Tuning a minibinder against a MIP18 family-like protein

The target is a MIP18 family-like domain-containing protein from Burkholderiales: MNESRAAAFARIPYEGPPEWREPVLNALARVVDPEIALTIVDVGLVYGVRLQDRIAAILLTTTSAACPLADSIADDVESELMQVLPAGWAVDLELTWTPEWTPERMSPAARKFMGW

The starting design is a 73-residue minibinder: GDPPLPLTRALQAELFASEEKRREYIRRLWEAQAGRPIPDGDLDKHLAKLTSPSVFDMAVDEIKRDGRQARAQ

Computed backbone of the complex, before any changes:
Amino acid sequence: MNESRAAAFARIPYEGPPEWREPVLNALARVVDPEIALTIVDVGLVYGVRLQDRIAAILLTTTSAACPLADSIADDVESELMQVLPAGWAVDLELTWTPEWTPERMSPAARKFMGW
Amino acid sequence: GDPPLPLTRALQAELFASEEKRREYIRRLWEAQAGRPIPDGDLDKHLAKLTSPSVFDMAVDEIKRDGRQARAQ
């Protein structure tokens, strides 16, 4: 297992069956923010994940409330999650800017790439 | 601090100042897609293409696509 990826995953609140945590977070880690060219996990855009009652609820943000690419990110999240979730599950995506994203939310690896 | 934009410019400034950072970036991006380590030959191929800000978006798209194809194999 990549320790740097595990560190990024550890920062994401997760509620749900423990066996699904890693497959779901790996799926989220395949989604790249097209403005930044880093994964949404590394940028710190995933505020929370809850798997309950056959719904995968994902709480997402963007680096700015005016981001024109939020729909693209949301579509990619749904697509990646549907590849790993069991039959009968649905994805529920919620965008929020409370709390506002700050660079402090970036993973250690992402901050290294930024020179921070 | 200051507003976080433009993050892409900050990223590119660091990557184009350091070949080793470009290698690490390619590795991390490709492996996130593929779920496995990038072969040295594929790393070298992508490094040869990730040469400047003007080609950055196209080079990144190739890394993502190549990594996704590798996951399916």

The site centers on two stretches of the target. One runs from Arg30 to Asp42 and includes a hydrophobic loop made of Ile36, Ala37 and Leu38. The other, near the C-terminus, supplies Trp101, Phe113, Met114 and Trp116. The binder meets this surface with its first, second and fourth helices. All structures and outcomes here are computed predictions, and none has been measured in an assay.

Each mutant is made from the current lead, the best design so far, and compared with it. The starting design holds that role first.

What does L5S do? The binder's Leu5 sits in a loop ahead of the first helix and has no consistent contact with the target.

Prediction: The modelled interface deteriorates sharply, and the mutant cannot be placed on the target with confidence. Direct contacts do not explain this, though leucine may help organize the binder's own loop.

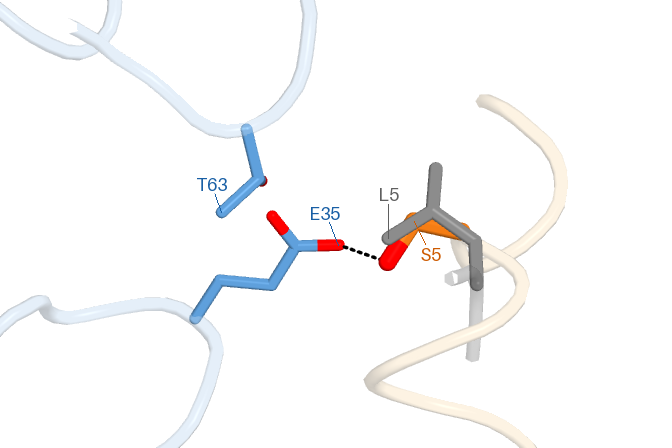
L5S near target Glu35 and Thr63, with the old side chain in gray, the new one in orange and target residues in blue. Dashes in these pictures mark polar contacts in a single prediction; some don't hold up in repeat predictions, and the text doesn't count them.

What happens with L11E? Leu11, in the binder's first helix, rests against target Leu38, Phe113 and Met114.

Prediction: The mutation is predicted to be severely damaging. No reliable binding arrangement emerges, probably because a carboxylate pays heavily to shed its water among hydrophobic side chains that offer no compensating charge.

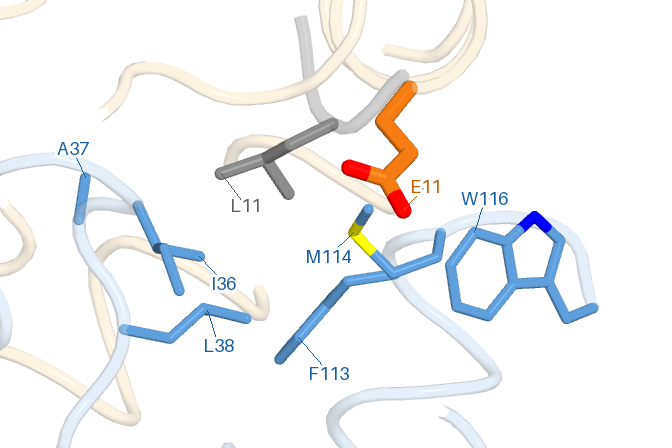
L11E laid onto the earlier design's pose, among target Leu38, Phe113 and Met114.

How does A10Y fare? The neighboring binder residue, Ala10, only grazes target Met114.

Prediction: This mutant is far inferior by the score. Its position on the target is uncertain, and one possible reason is that a rigid aromatic ring is hard to accommodate at this edge of the site.

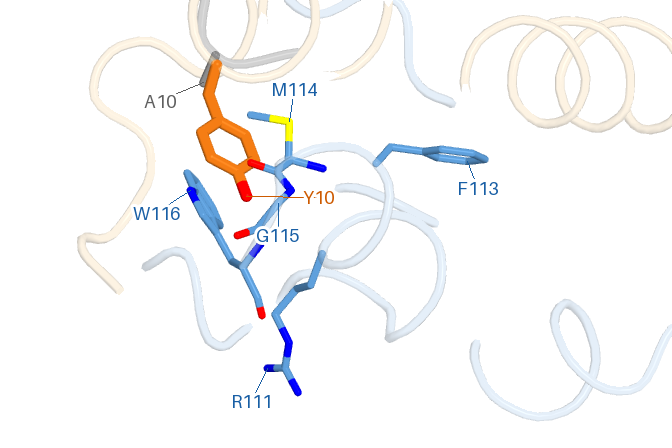
A10Y laid onto the earlier design's pose, beside target Met114, Gly115 and Trp116.

What about R28S? From the binder's second helix, Arg28 forms a salt bridge with target Asp42, hydrogen bonds to Ser4 and lies against Ala109 and Phe113.

Prediction: Predicted affinity is much lower, and the complex is no longer well defined. Serine is likely too short to reach the surface that arginine covers.

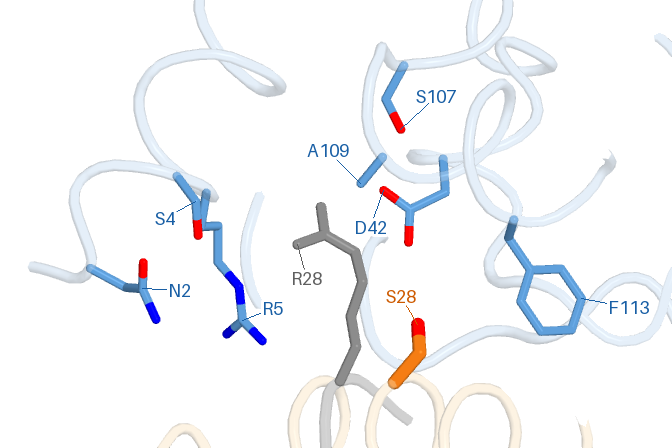
R28S with target Ser4, Asp42, Ala109 and Phe113.

How does Q33V compare? Gln33, further along the binder's second helix, leans on target Arg30 and hydrogen bonds to its backbone.

Prediction: The predicted effect is strongly negative, with no trustworthy placement of the binder. Valine's side chain cannot make that hydrogen bond, which may matter in the starting design, although the cause is uncertain.

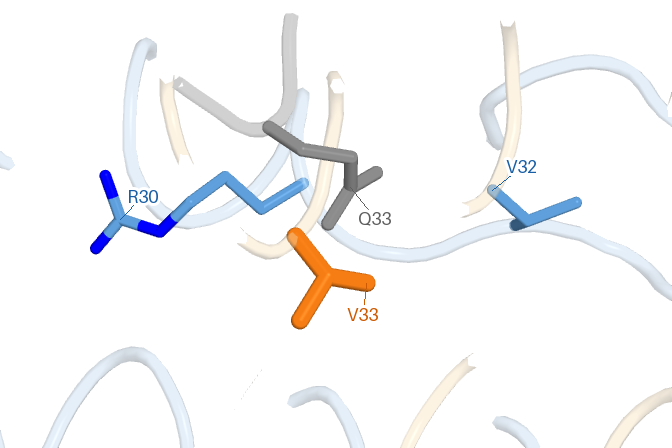
Q33V beside target Arg30 and Val32.

And Q33E? This changes the same binder glutamine, with its bond to the backbone of target Arg30, into an acid of similar shape.

Prediction: The modelled interface again deteriorates badly, leaving no dependable structure to inspect. Glutamate might seem a natural partner for arginine, but it lacks glutamine's hydrogen bond donor, and charge attraction apparently does not compensate here.

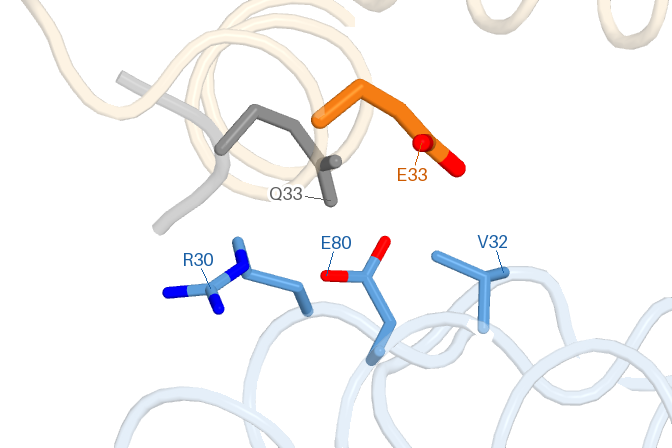
Q33E with target Arg30, Val32 and Glu80.

What follows from L7Y? Leu7, in the binder's first helix, nestles among target Ile36, Trp101, Met114 and Trp116.

Prediction: The change is predicted to be highly damaging, and the binder finds no convincing position. Tyrosine is longer and flatter than leucine and has a polar tip, so it probably fits this hydrophobic pocket poorly.

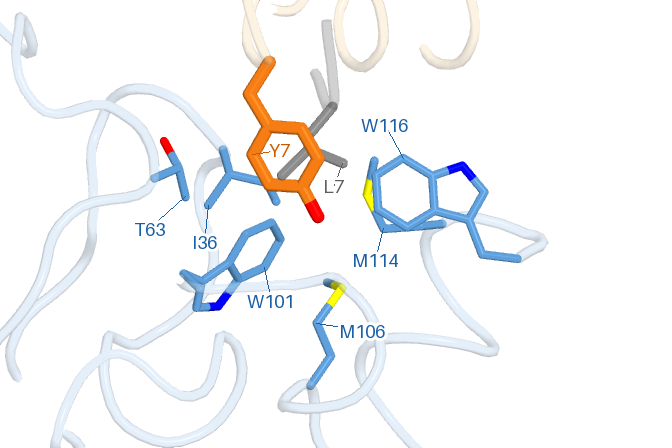
L7Y among target Ile36, Trp101, Met106, Met114 and Trp116.

What does T8G do? Thr8, also in the binder's first helix, hydrogen bonds to the backbone of target Glu35.

Prediction: The modelled interface improves, and this mutant becomes the current lead. Gly8 only brushes target Glu35 and Ile36. Giving up a hydrogen bond and putting glycine in a helix are both usually costly, so the gain suggests that room for the target's loop matters more at this spot.

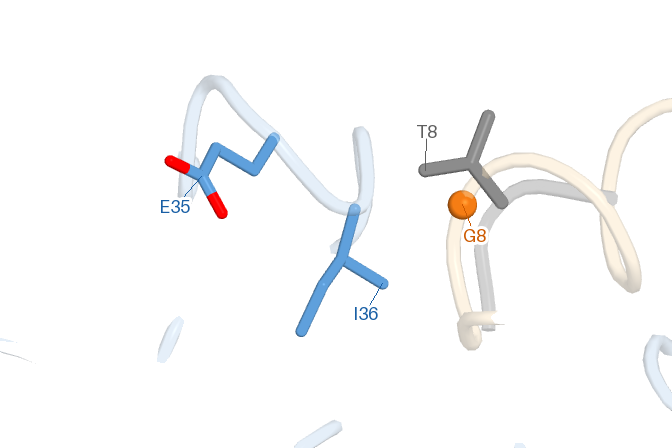
T8G next to target Glu35 and Ile36.

With T8G in place, how does L29M fare? Leu29, in the binder's second helix, makes only glancing contact with target Val32.

Prediction: Predicted affinity is far lower, and the binding geometry becomes uncertain. So light a contact does not explain the loss; leucine's branched shape may instead support the binder's own packing.

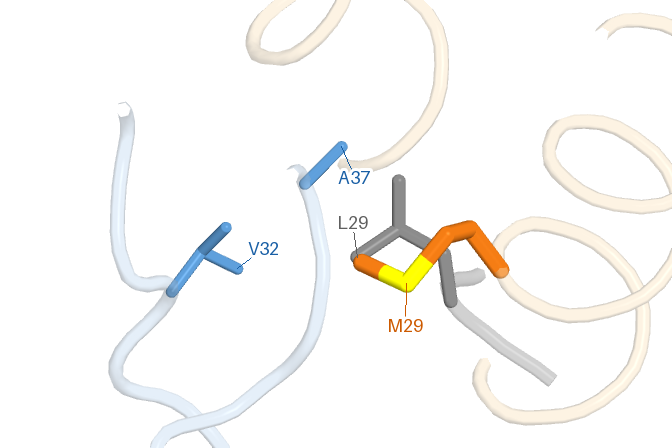
L29M near target Val32 and Ala37.

What about L15V? Leu15, in the binder's first helix, is just within reach of target Phe113.

Prediction: The mutant is superior by the score, so L15V joins T8G in the current lead. Val15 now packs against target Phe113. Binder Lys21 also settles against Phe113 and moves its hydrogen bond from the backbone of target Lys112 to that of Phe113. Meanwhile, binder Leu7 trades target Met114 for Met106, and binder Leu11 loses contact with target Ala37. The smaller side chain seems to let the helices seat differently around the aromatic ring.

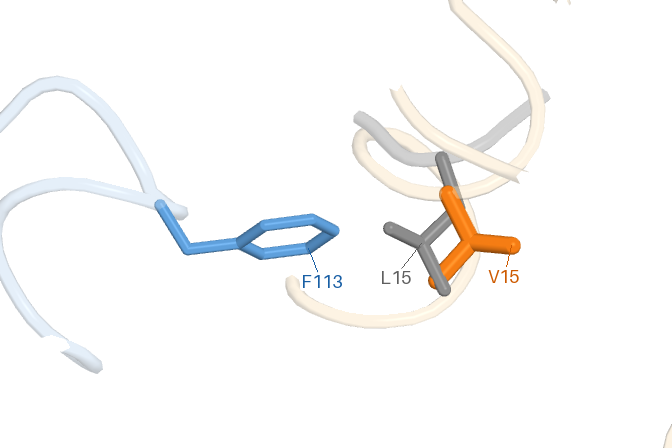
L15V beside target Phe113.

What happens with G8M? The binder's Gly8 has no side chain and only skims target Glu35 and Ile36.

Prediction: The predicted effect is large and negative. Met8 does pack against target Ile36 and Ala37, and binder Leu11 regains Ala37, but binder Leu7 loses target Met106. Added contact is not necessarily useful: bulk here may push the first helix out of a more favorable position.

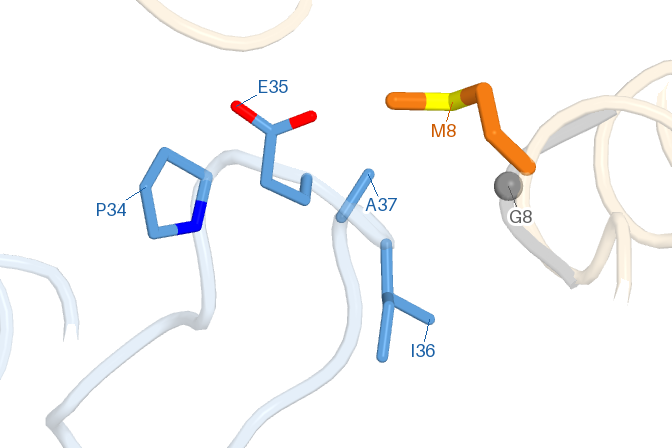
G8M with target Pro34, Glu35, Ile36 and Ala37.

How does P3V compare? Pro3, in the binder's N-terminal loop, lies against target Trp116.

Prediction: The mutation is predicted to be tolerated, with no clear gain, and the current lead stands. Val3 makes no lasting contact with the target, which suggests that the proline's contact contributes little.

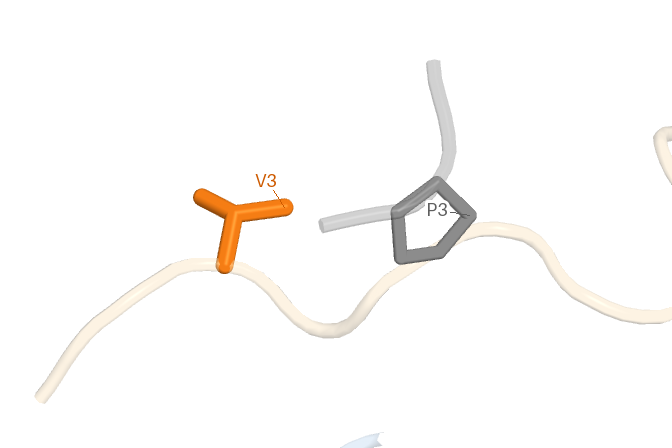
P3V with the old binder laid onto the new pose and no target residue close enough to draw.

What does Q33I do? In the current lead, binder Gln33 still touches target Arg30 and hydrogen bonds to its backbone.

Prediction: Predicted affinity is about the same, and glutamine stays. Ile33 only grazes target Arg30 and Val32, so the hydrogen bond appears dispensable in this design. The contrast with valine could come from isoleucine's extra carbon or from the presence of T8G+L15V, and these mutants cannot separate the two.

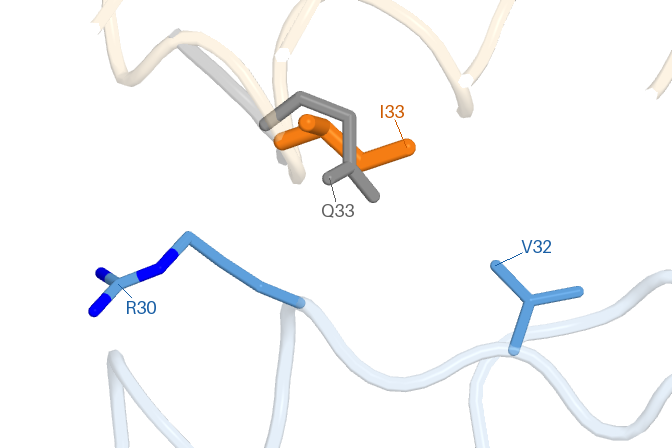
Q33I beside target Arg30 and Val32.

How does R28Y fare? At this stage, binder Arg28 has its salt bridge with target Asp42 and rests against Ala109.

Prediction: The change is predicted to be advantageous and is carried into the current lead. Tyr28 packs against target Met1, Leu38 and Asp42, and hydrogen bonds to Asp42 and to both the side chain and backbone of Thr39. Taken with the serine mutant, this suggests that the position needs reach and hydrogen bonding more than positive charge. Tyrosine's ring offers a packing surface while holding its hydroxyl out to polar partners.

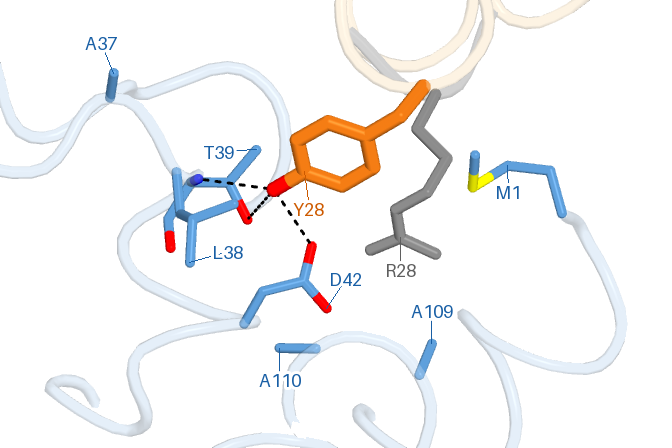
R28Y among target Met1, Leu38, Thr39 and Asp42.

What follows from A10V? In the current lead, now T8G+L15V+R28Y, binder Ala10 lightly touches target Met114 and Trp116.

Prediction: The mutant is about level by the score and is not kept. Val10 packs against target Met114, but a little extra hydrophobic contact at the rim seems to add nothing.

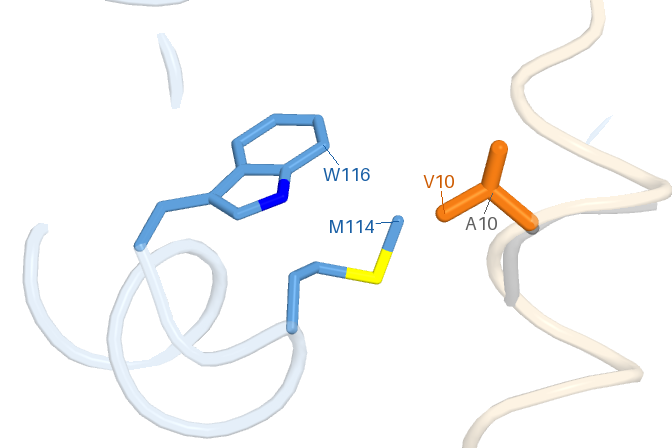
A10V near target Met114 and Trp116.

What about E14K? This reverses the charge of Glu14, which lies in the binder's first helix against target Phe113 and Met114.

Prediction: The predicted effect is neutral, and glutamate remains. Lys14 touches the same target residues, so the contact probably relies on the hydrocarbon stem that both side chains share.

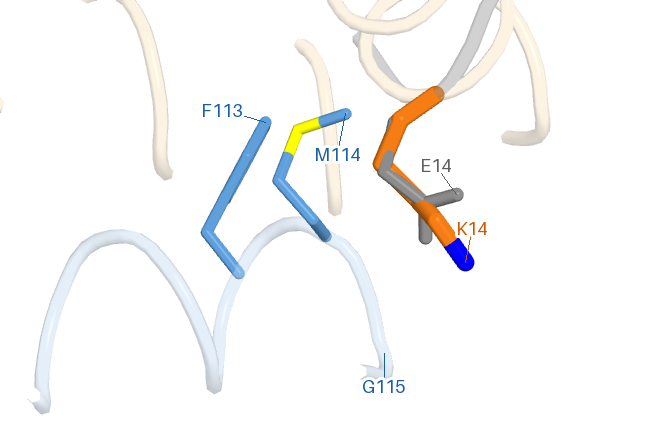
E14K alongside target Phe113, Met114 and Gly115.

What happens with L7I? Binder Leu7 now sits among target Ile36, Trp101, Met106 and Trp116.

Prediction: The modelled interface holds about steady, so leucine is retained. Ile7 keeps target Ile36, Trp101 and Trp116 and exchanges Met106 for Thr63. The pocket appears to accept either branching pattern in an aliphatic side chain of this size.

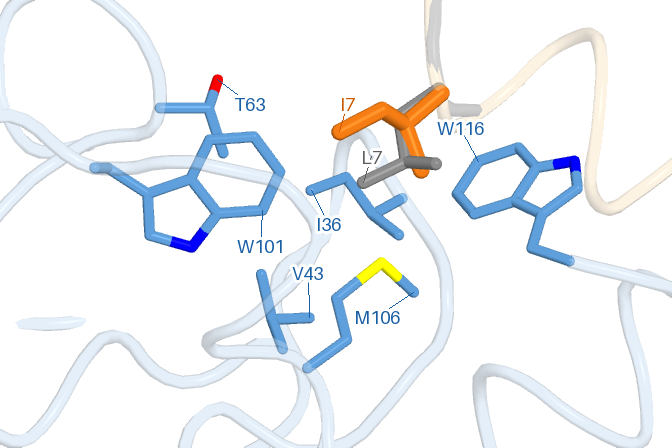
L7I among target Ile36, Thr63, Trp101, Met106 and Trp116.

How does G8A compare? It adds a methyl group where binder Gly8 brushes target Glu35 and Ile36.

Prediction: Alanine is predicted to be tolerated, without displacing the current lead. Ala8 makes the same faint contacts, and binder Leu29 now packs against target Val32. With glycine and alanine about equal, and threonine and methionine both behind glycine, small size is the likely requirement.

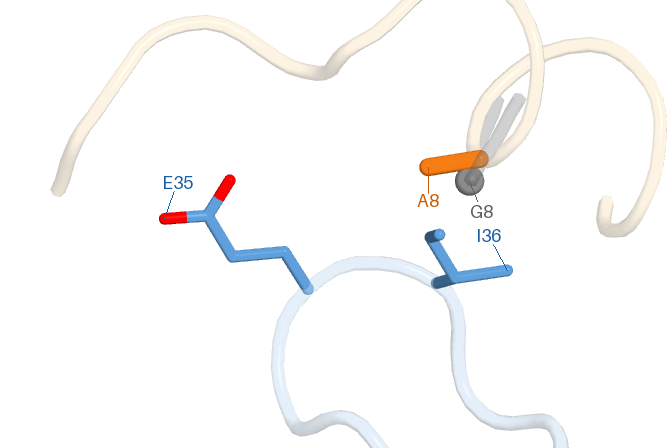
G8A next to target Glu35 and Ile36.

What does A10L do? The binder's Ala10 is still in only marginal contact with target Met114 and Trp116.

Prediction: Predicted affinity is essentially unchanged, and alanine stays. Leu10 rests on target Trp116, while binder Pro4 reaches target Cys67 and binder Leu5 meets target Trp101 and Pro103. These peripheral contacts apparently bring no net benefit. Position 10 accepts valine and leucine, though the comparison with tyrosine is imperfect because that mutant is built on the starting design.

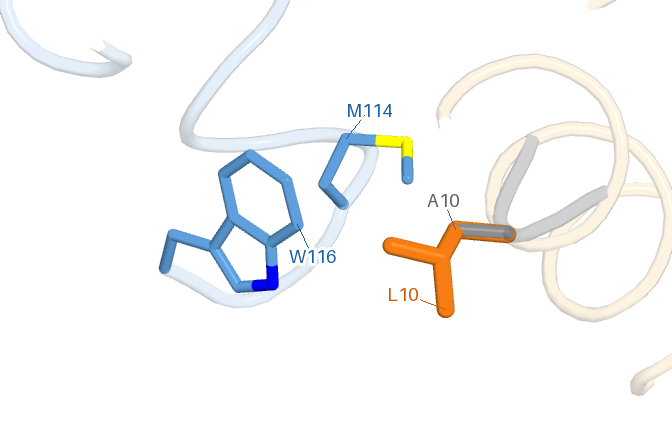
A10L near target Met114 and Trp116.

The best design overall is T8G+L15V+R28Y, which has a confidently modelled interface and is far superior to the start by the score. Its sequence is: GDPPLPLGRALQAEVFASEEKRREYIRYLWEAQAGRPIPDGDLDKHLAKLTSPSVFDMAVDEIKRDGRQARAQ

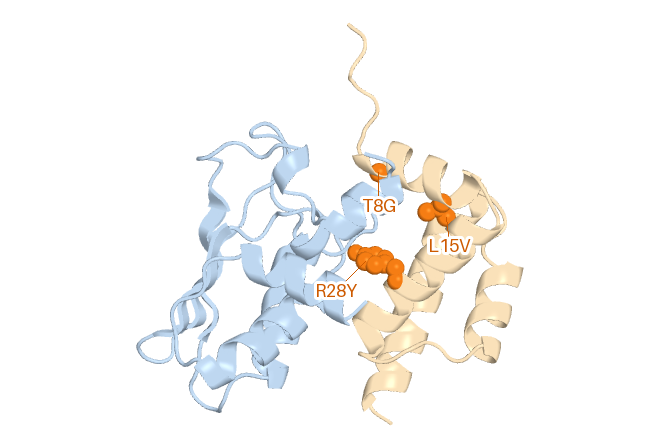
The final complex, with the target in pale blue, the binder in pale orange and the changes T8G+L15V+R28Y marked as orange spheres.

Against this target, the predictions favor a first helix with closely fitted aliphatic side chains. Binder position 7 suits leucine or isoleucine, set among target Ile36, Trp101 and Trp116. Binder Leu11 covers target Leu38, Phe113 and Met114, and position 15 does better with valine than leucine. Position 8, facing the target's loop, does best with glycine or alanine.

In the second helix, they favor tyrosine at position 28, where it combines packing with hydrogen bonds to target Thr39 and Asp42. Binder Lys21, Glu24 and Tyr25 gather around target Phe113, and Tyr25 also bonds to the backbone of target Ala37. From the fourth helix, binder Phe56 and Lys64 meet target Ala37 and Val32, respectively, and binder Arg71 pairs with target Glu80. These supporting residues are never varied, so their preferences remain open.

The predictions argue against an acid at binder position 11, tyrosine at 7 or 10, bulk at 8 and a short side chain such as serine at 28. They also favor keeping Leu5 and Leu29, despite how little these touch the target. Glutamine is the cautious choice at 33, where isoleucine is tolerated in a later design but valine and glutamate are predicted to damage the starting one. There is more freedom at positions 3 and 14, and for aliphatic residues at 10, where the changes tried leave predicted affinity about where it is.